# Refining a minibinder against a thioesterase domain-containing protein

The starting design is a 74-residue minibinder with three helices, set against a thioesterase domain-containing protein from Actinomycetes.

Target sequence: MDAEVFETTVPLRWSDQDLNRHVNHARIITLLEEARIPWLFTPGLPTESLGHGAVMTDMSVQYRGQVMHAPGPVTVRMWVTELRAAYFRSSYELRNADTPQDRPAEVTCQCTIAAFDLETQRPRRLPKPARDYLRTFLHQEADEG

Starting design: MPFREMSEADVAELREALRLYKEEPHDPAAILAYLKAIERFIDKTGYELDSDVSDSDWLPVVEDAAEEYLERVQ

Predicted structure:
């Protein structure tokens, strides 16, 4: 069974650009957050509960090319690289609208997200439906095993 | 209940992760280290949790078991 990759588009706003018509580096993080909404946080998804409590423990972003403000959305592809009882890691690729999928992404990102109980202020186990959903996107790391 | 034993290094890591988390429970790095240490405790000792423990209770139950283990091996 091939692991899935979630793909979505995120529109750009005029205010996202700097004076050189490049999308601001800080705004790119927000675009990645917006991309996660249809993947993980839309009501009815098995991971919906993460919208009611999660902590991002770390995030790493690599700016490999320029994200240009143009009439058209960026494309974001997302998948899971590690899945544990109370946290998972996800990977992201963000491309300009005119960047083909067989070309390197302009931005790559890796995040760790832990499930969190807001009432107790403590981490909690990911519910089984959420773990099962995330597992469908789990790409096992290569062979150095 | 049969537990496998953790190495001295694994015990030290578990103690430190629990200590740091208790001092800084809102620090994302402490939270992640704590979660990794708890999972290592389960993996290394073979600890088994009752299947009917809720997702919110999972962590407190495992933590209590880990603390009990650390008291026994000190």

The binder's second helix lies across the target's strands, with L32, L35 and K36 gathered around target Y87 and E39 beside target R84. The following loop holds target R125 through V53 and D55. From the third helix, W58 rests on target A85 and R125, L59 meets target P123, and E63 pairs with target R122.

All structures here are predicted, and every change in binding is a computational model's judgment, not a measurement.

## Round 1: D55I

With D55I, predicted affinity falls steeply. The loop aspartate holds target R125 through a salt bridge, packing and a hydrogen bond between backbones. Isoleucine yields no reliable pose, plausibly because it removes the charge and its branched side chain disturbs the loop. The starting sequence remains the working design.

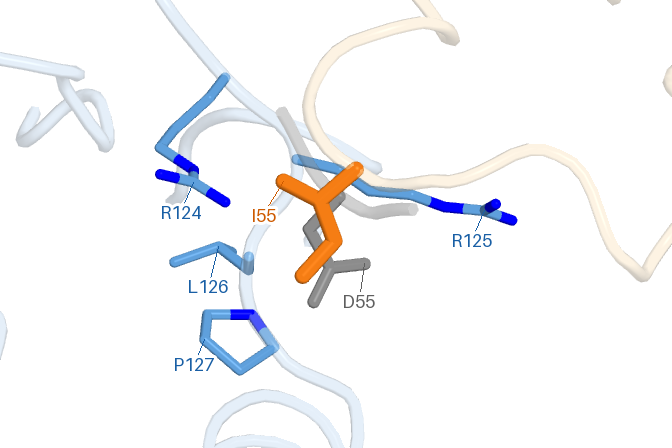
D55I near target R124, R125, L126 and P127, with the old side chain gray, the new one orange and target residues blue. Each close-up shows one of several predicted models, with close polar atoms joined by dashes; the text goes by what most predictions agree on, which may be fewer bonds.

## Round 2: W58F

W58F makes the binder more likely to bind, by the model. Phenylalanine keeps the tryptophan's contacts with target A85 and R125, while binder I31 now reaches target P123 and binder L59 reaches target R124. The smaller ring may let the helices settle closer. This becomes the working design.

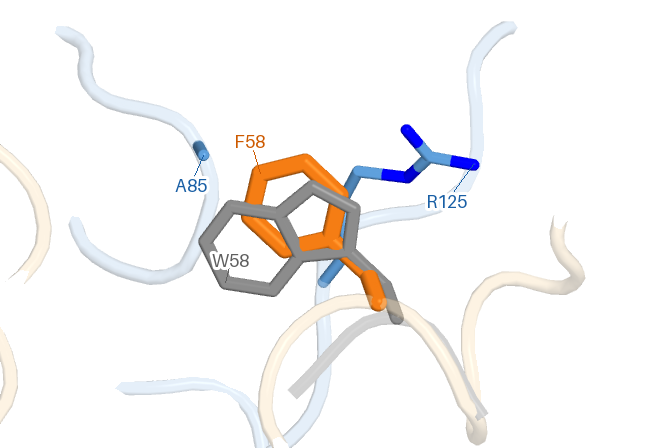
W58F beside target A85 and R125.

## Round 3: S56N

Predicted affinity holds about level with S56N. The loop serine hydrogen-bonds to target D117, whereas asparagine bonds to target R124. Trading one polar partner for another seems an even exchange, and serine stays.

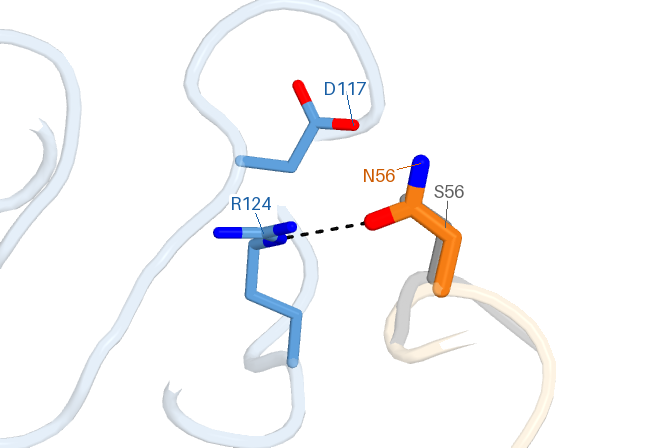
S56N with target D117 and R124.

## Round 4: V53T

V53T leaves predicted affinity essentially unchanged. This loop residue hydrogen-bonds to target R125 through its backbone, which threonine does just as valine does. The added hydroxyl finds no target partner, and the mutation is dropped.

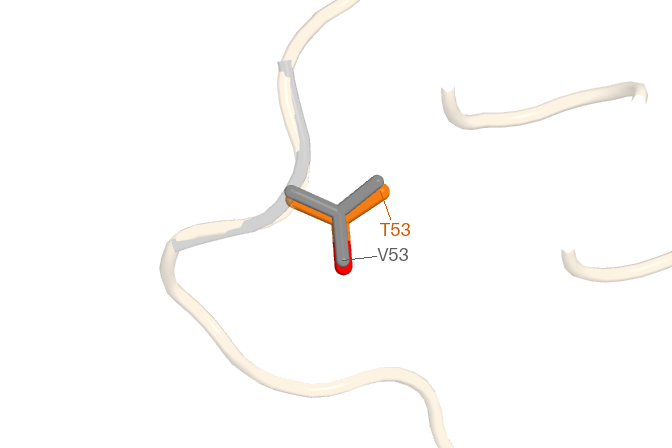
V53T, with no target residue close enough to draw.

## Round 5: L59W

By the model, L59W is far less likely to bind. Leucine on the third helix fits against target P123 and R124, but with tryptophan the binder has no dependable placement. The large indole probably needs more room than this spot offers, so leucine stays.

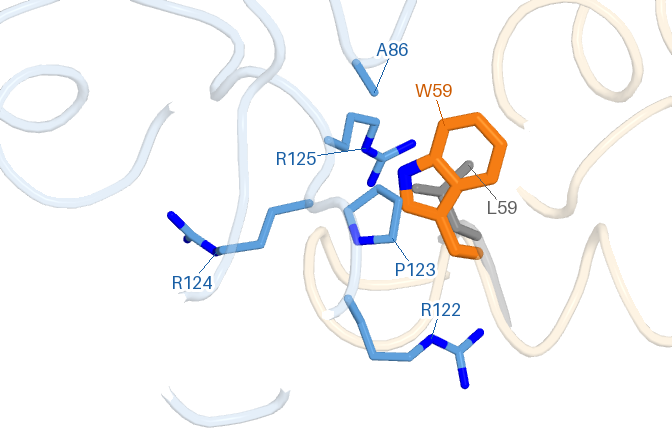
L59W among target A86, R122, P123, R124 and R125.

## Round 6: E39M + L59W

Predicted affinity falls sharply for E39M + L59W, and neither is kept. Binder E39 normally lies against target R84 and hydrogen-bonds to the backbone of target A85, but this variant cannot be placed with confidence. Since L59W alone does the same damage, methionine's own effect is unknown.

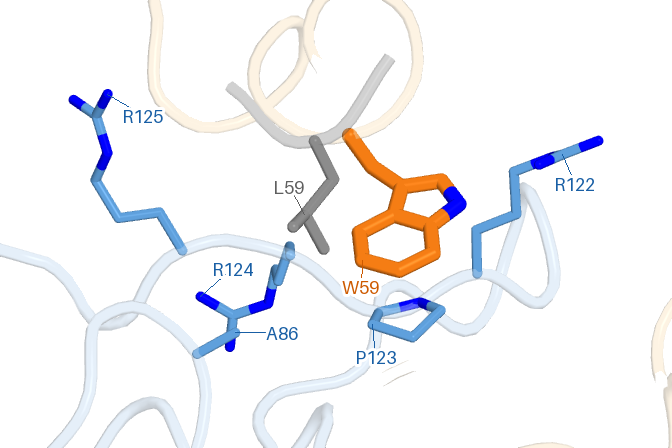
The L59W mutation of this pair, near target A86 and R122 through R125.

## Round 7: Y21F

Y21F is about as likely to bind as the working design, by the model. There, this first-helix tyrosine touches target P123 and hydrogen-bonds to target R122. Phenylalanine keeps only the ring contact, suggesting that the hydroxyl adds little. Tyrosine is retained.

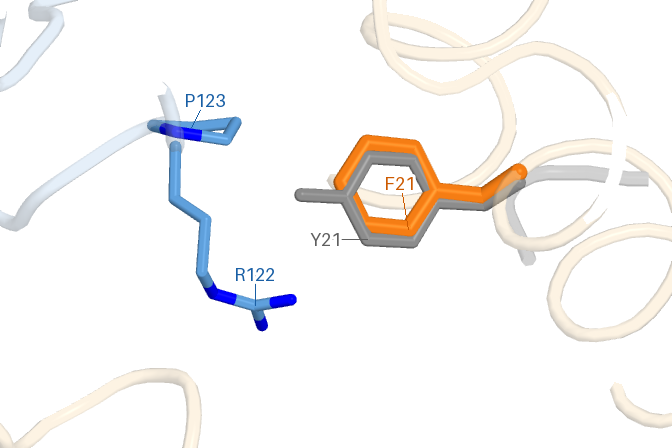
Y21F next to target R122 and P123.

## Round 8: K36I

K36I brings no real change in predicted affinity. Lysine and isoleucine both lean on target Y87 from the second helix, so the contact probably depends on hydrocarbon surface more than on charge. The working design keeps lysine.

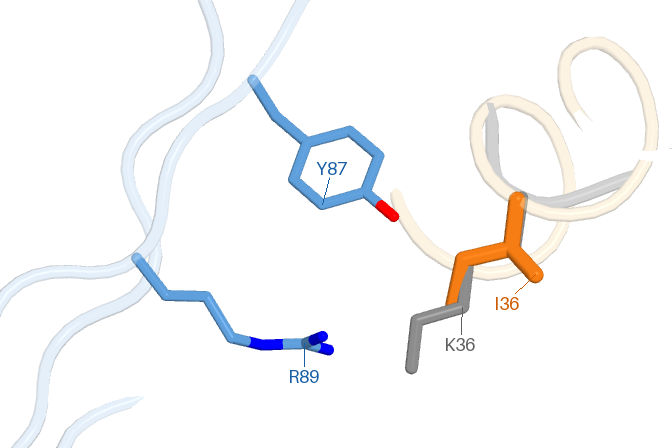
K36I alongside target Y87 and R89.

## Round 9: H26Q + L35V

With H26Q + L35V, predicted affinity stays roughly where it is. At loop position 26, packing against target Q121 gives way to a hydrogen bond with its backbone. Valine preserves leucine's contacts with target A86, Y87 and P123, and binder E39 gains packing on target A85. The patch appears to tolerate a smaller aliphatic residue, but neither mutation is adopted.

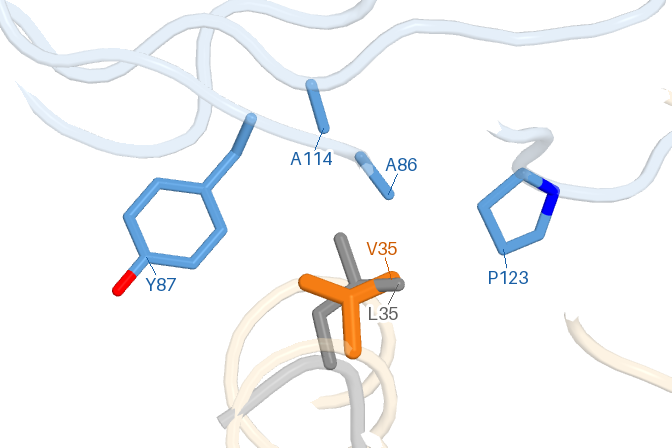
L35V amid target A86, Y87, A114 and P123.

## Round 10: E39I

Predicted affinity falls with E39I. Isoleucine touches target R84, A85 and Y87, a broader footprint than glutamate's, but its side chain cannot hydrogen-bond to the A85 backbone. Extra packing apparently fails to replace an acidic group beside an arginine, and the mutation is rejected.

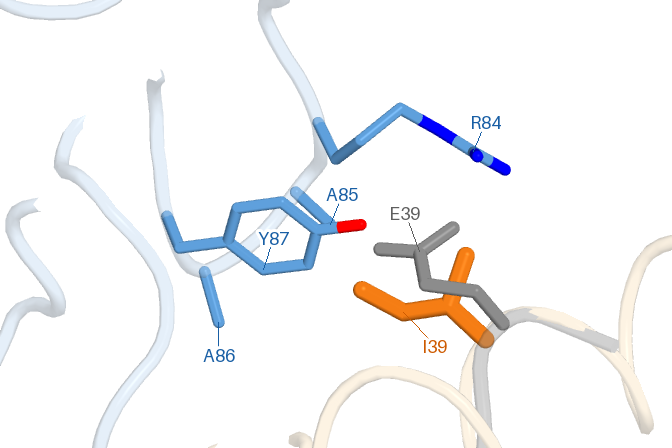
E39I facing target R84, A85, A86 and Y87.

## Round 11: S7P + L20A

S7P + L20A leaves predicted affinity steady. Position 7 is in a loop and position 20 in the first helix, and neither has lasting contact with the target before or after, which likely explains the result. Both mutations are set aside.

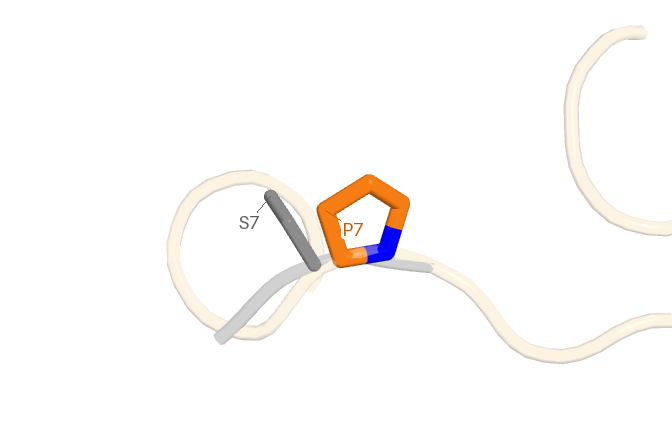
S7P, with no target residue within drawing range.

## Round 12: E39Y

E39Y makes binding much less likely, by the model. Tyrosine still meets target R84 but loses the hydrogen bond to target A85. Binder L32 also parts from target T112, and binder L35 from target A86, as though the bulky ring shifts the second helix. Glutamate stays.

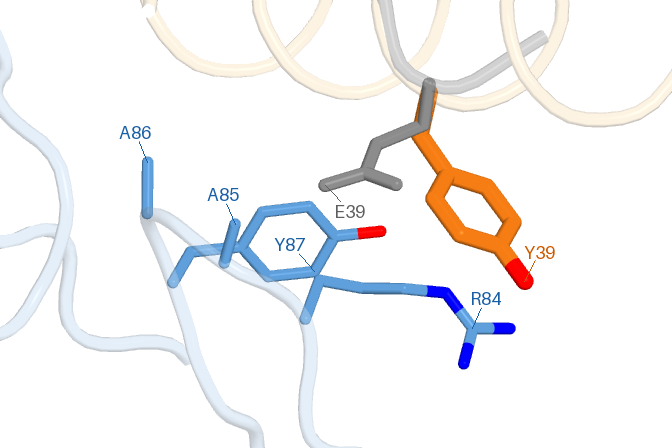
E39Y near target R84, A85, A86 and Y87.

## Round 13: H26L + E39D

Predicted affinity rises with H26L + E39D. Aspartate gives up glutamate's bond to the target A85 backbone and forms a salt bridge with target R84, still resting against it. Leucine only grazes target F116 and Q121, where histidine packed against Q121. The salt bridge is an appealing explanation, but neither mutation is tested alone. Both join W58F in the working design.

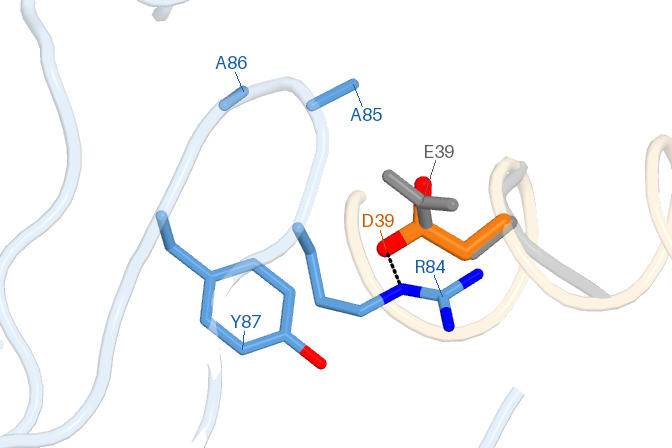
E39D beside target R84, A85, A86 and Y87.

## Round 14: F58L

F58L is less likely to bind, by the model. Leucine keeps contact with target R125 but no longer reaches target A85, and binder Y21 loses its hydrogen bond to target R122. Of the residues tried here, phenylalanine seems the best fit, spanning the site without tryptophan's bulk, and it stays.

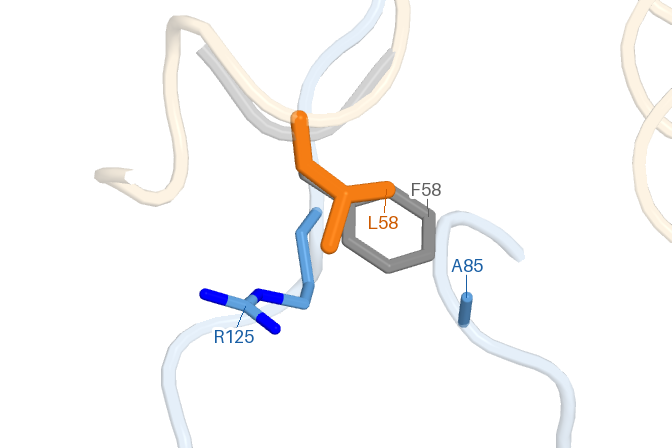
F58L with target A85 and R125.

## Round 15: Y21W + D55G

Y21W + D55G produces a large fall in predicted affinity. Tryptophan lies against target R122 and P123 without tyrosine's hydrogen bond. Glycine merely brushes target R125, losing the salt bridge and backbone bond, and binder V53 lets go of that arginine too. A loosened loop would agree with round 1, though tryptophan may share the blame. Both are discarded.

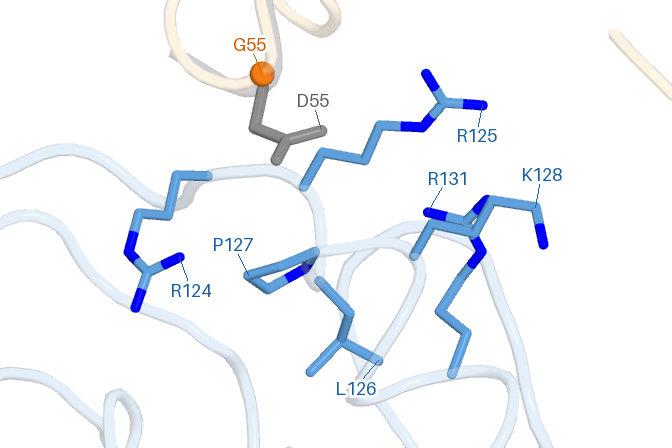
D55G near target R124 through K128 and R131.

## Round 16: D27S

Predicted affinity hardly moves with D27S. Neither residue engages the target steadily from this loop. Nearby, binder P28 gains contact with target V55 while binder L32 loses target T112, shifts that may offset each other. Aspartate remains.

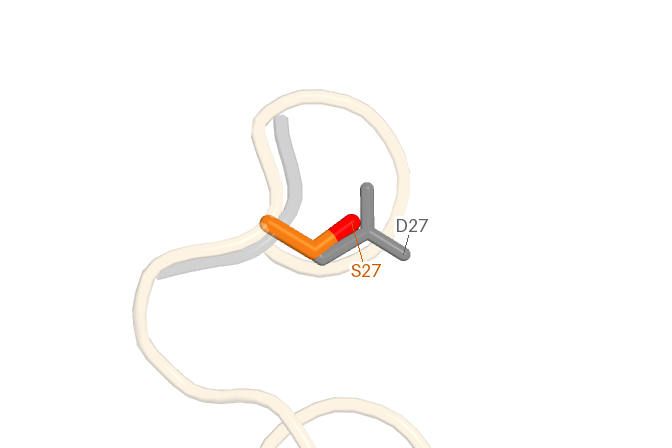
D27S, with no target residue near enough to show.

## Round 17: A30L + V53T

By the model, A30L + V53T is about equally likely to bind. Position 30, on the second helix, has no persistent target contact either way, and threonine preserves the backbone bond to target R125. Binder P28 picks up target V55 as binder Y21 slips off target P123. Neither mutation is carried forward.

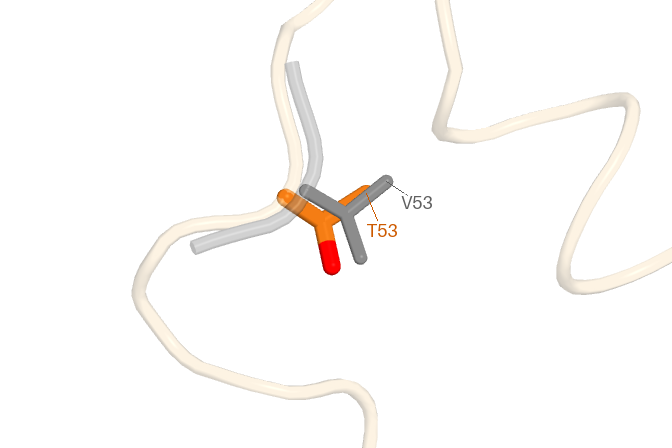
The V53T mutation of this pair, with no target residue close enough to appear.

## Round 18: S56N

Tried on the current working design, S56N again leaves predicted affinity about the same. Serine now only skims target D117 and R124. Asparagine hydrogen-bonds to R124, and binder L26 settles against target Q121. The contacts do not explain why these gains bring no benefit, and serine is kept.

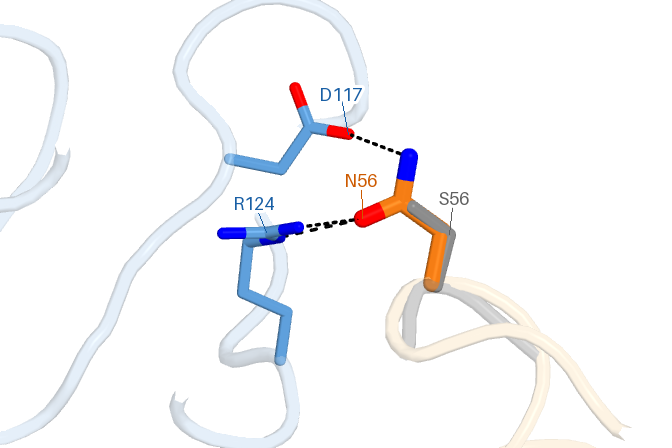
S56N near target D117 and R124.

## Round 19: L32K + E63Y

Predicted affinity falls a long way with L32K + E63Y. Leucine covers target T57, Y87 and T112, of which lysine keeps only T57. It gains a salt bridge to target D58 but brings its positive charge close to target R89. On the third helix, tyrosine abandons the salt bridge to target R122, and binder Y34 loses its hydrogen bond to that arginine. Either mutation could be responsible, and both are rejected.

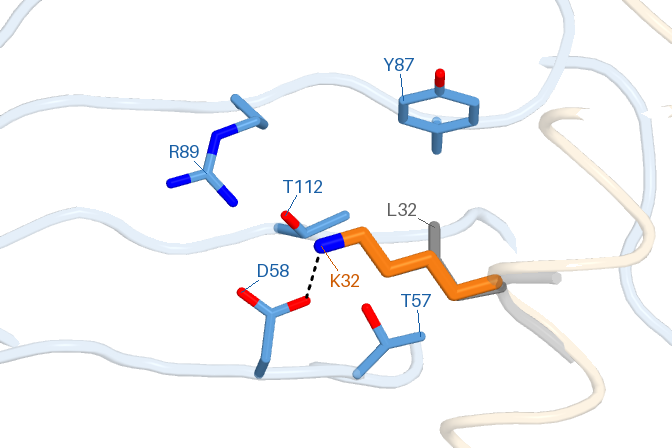
L32K among target T57, D58, Y87, R89 and T112.

## The final design and what the target wants

The best design is that of round 13, carrying H26L + E39D + W58F. Its predicted affinity is far above the starting design's, and its interface is modelled with confidence.

Final design: MPFREMSEADVAELREALRLYKEEPLDPAAILAYLKAIDRFIDKTGYELDSDVSDSDFLPVVEDAAEEYLERVQ

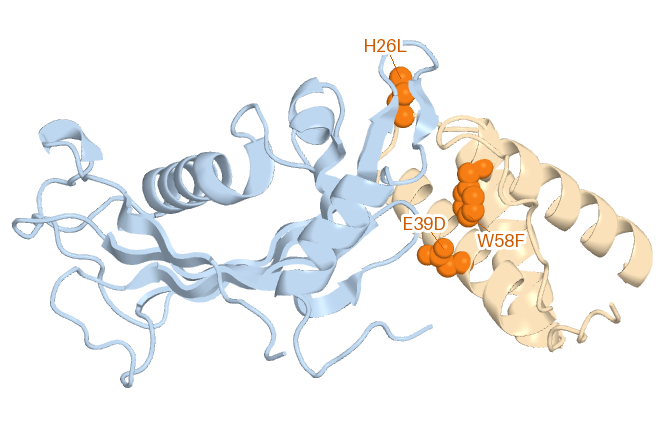
The whole final complex, with the target pale blue, the binder pale orange and the side chains that differ from the start as orange spheres.

The predictions favor a binder that meets this target's arginines with acidic side chains: D39 at target R84, D55 at target R125 and E63 at target R122. The loop holding R125 looks especially sensitive, since both variants lacking D55 fare far worse. The case for E63, and for aspartate over glutamate at position 39, rests on paired mutations.

Between these charges, the predictions favor hydrophobic residues of moderate size. Binder L32 and L35 cover the patch around target Y87, L59 fits against target P123 and R124, and phenylalanine at position 58 outperforms both tryptophan and leucine. Binder positions 21, 36, 53 and 56 accept certain substitutions without evident gain.

The changes to avoid, by the model, are tryptophan at binder position 59, a hydrophobic or aromatic residue at 39, loss of the aspartate at 55 and, less certainly, a positive charge at 32.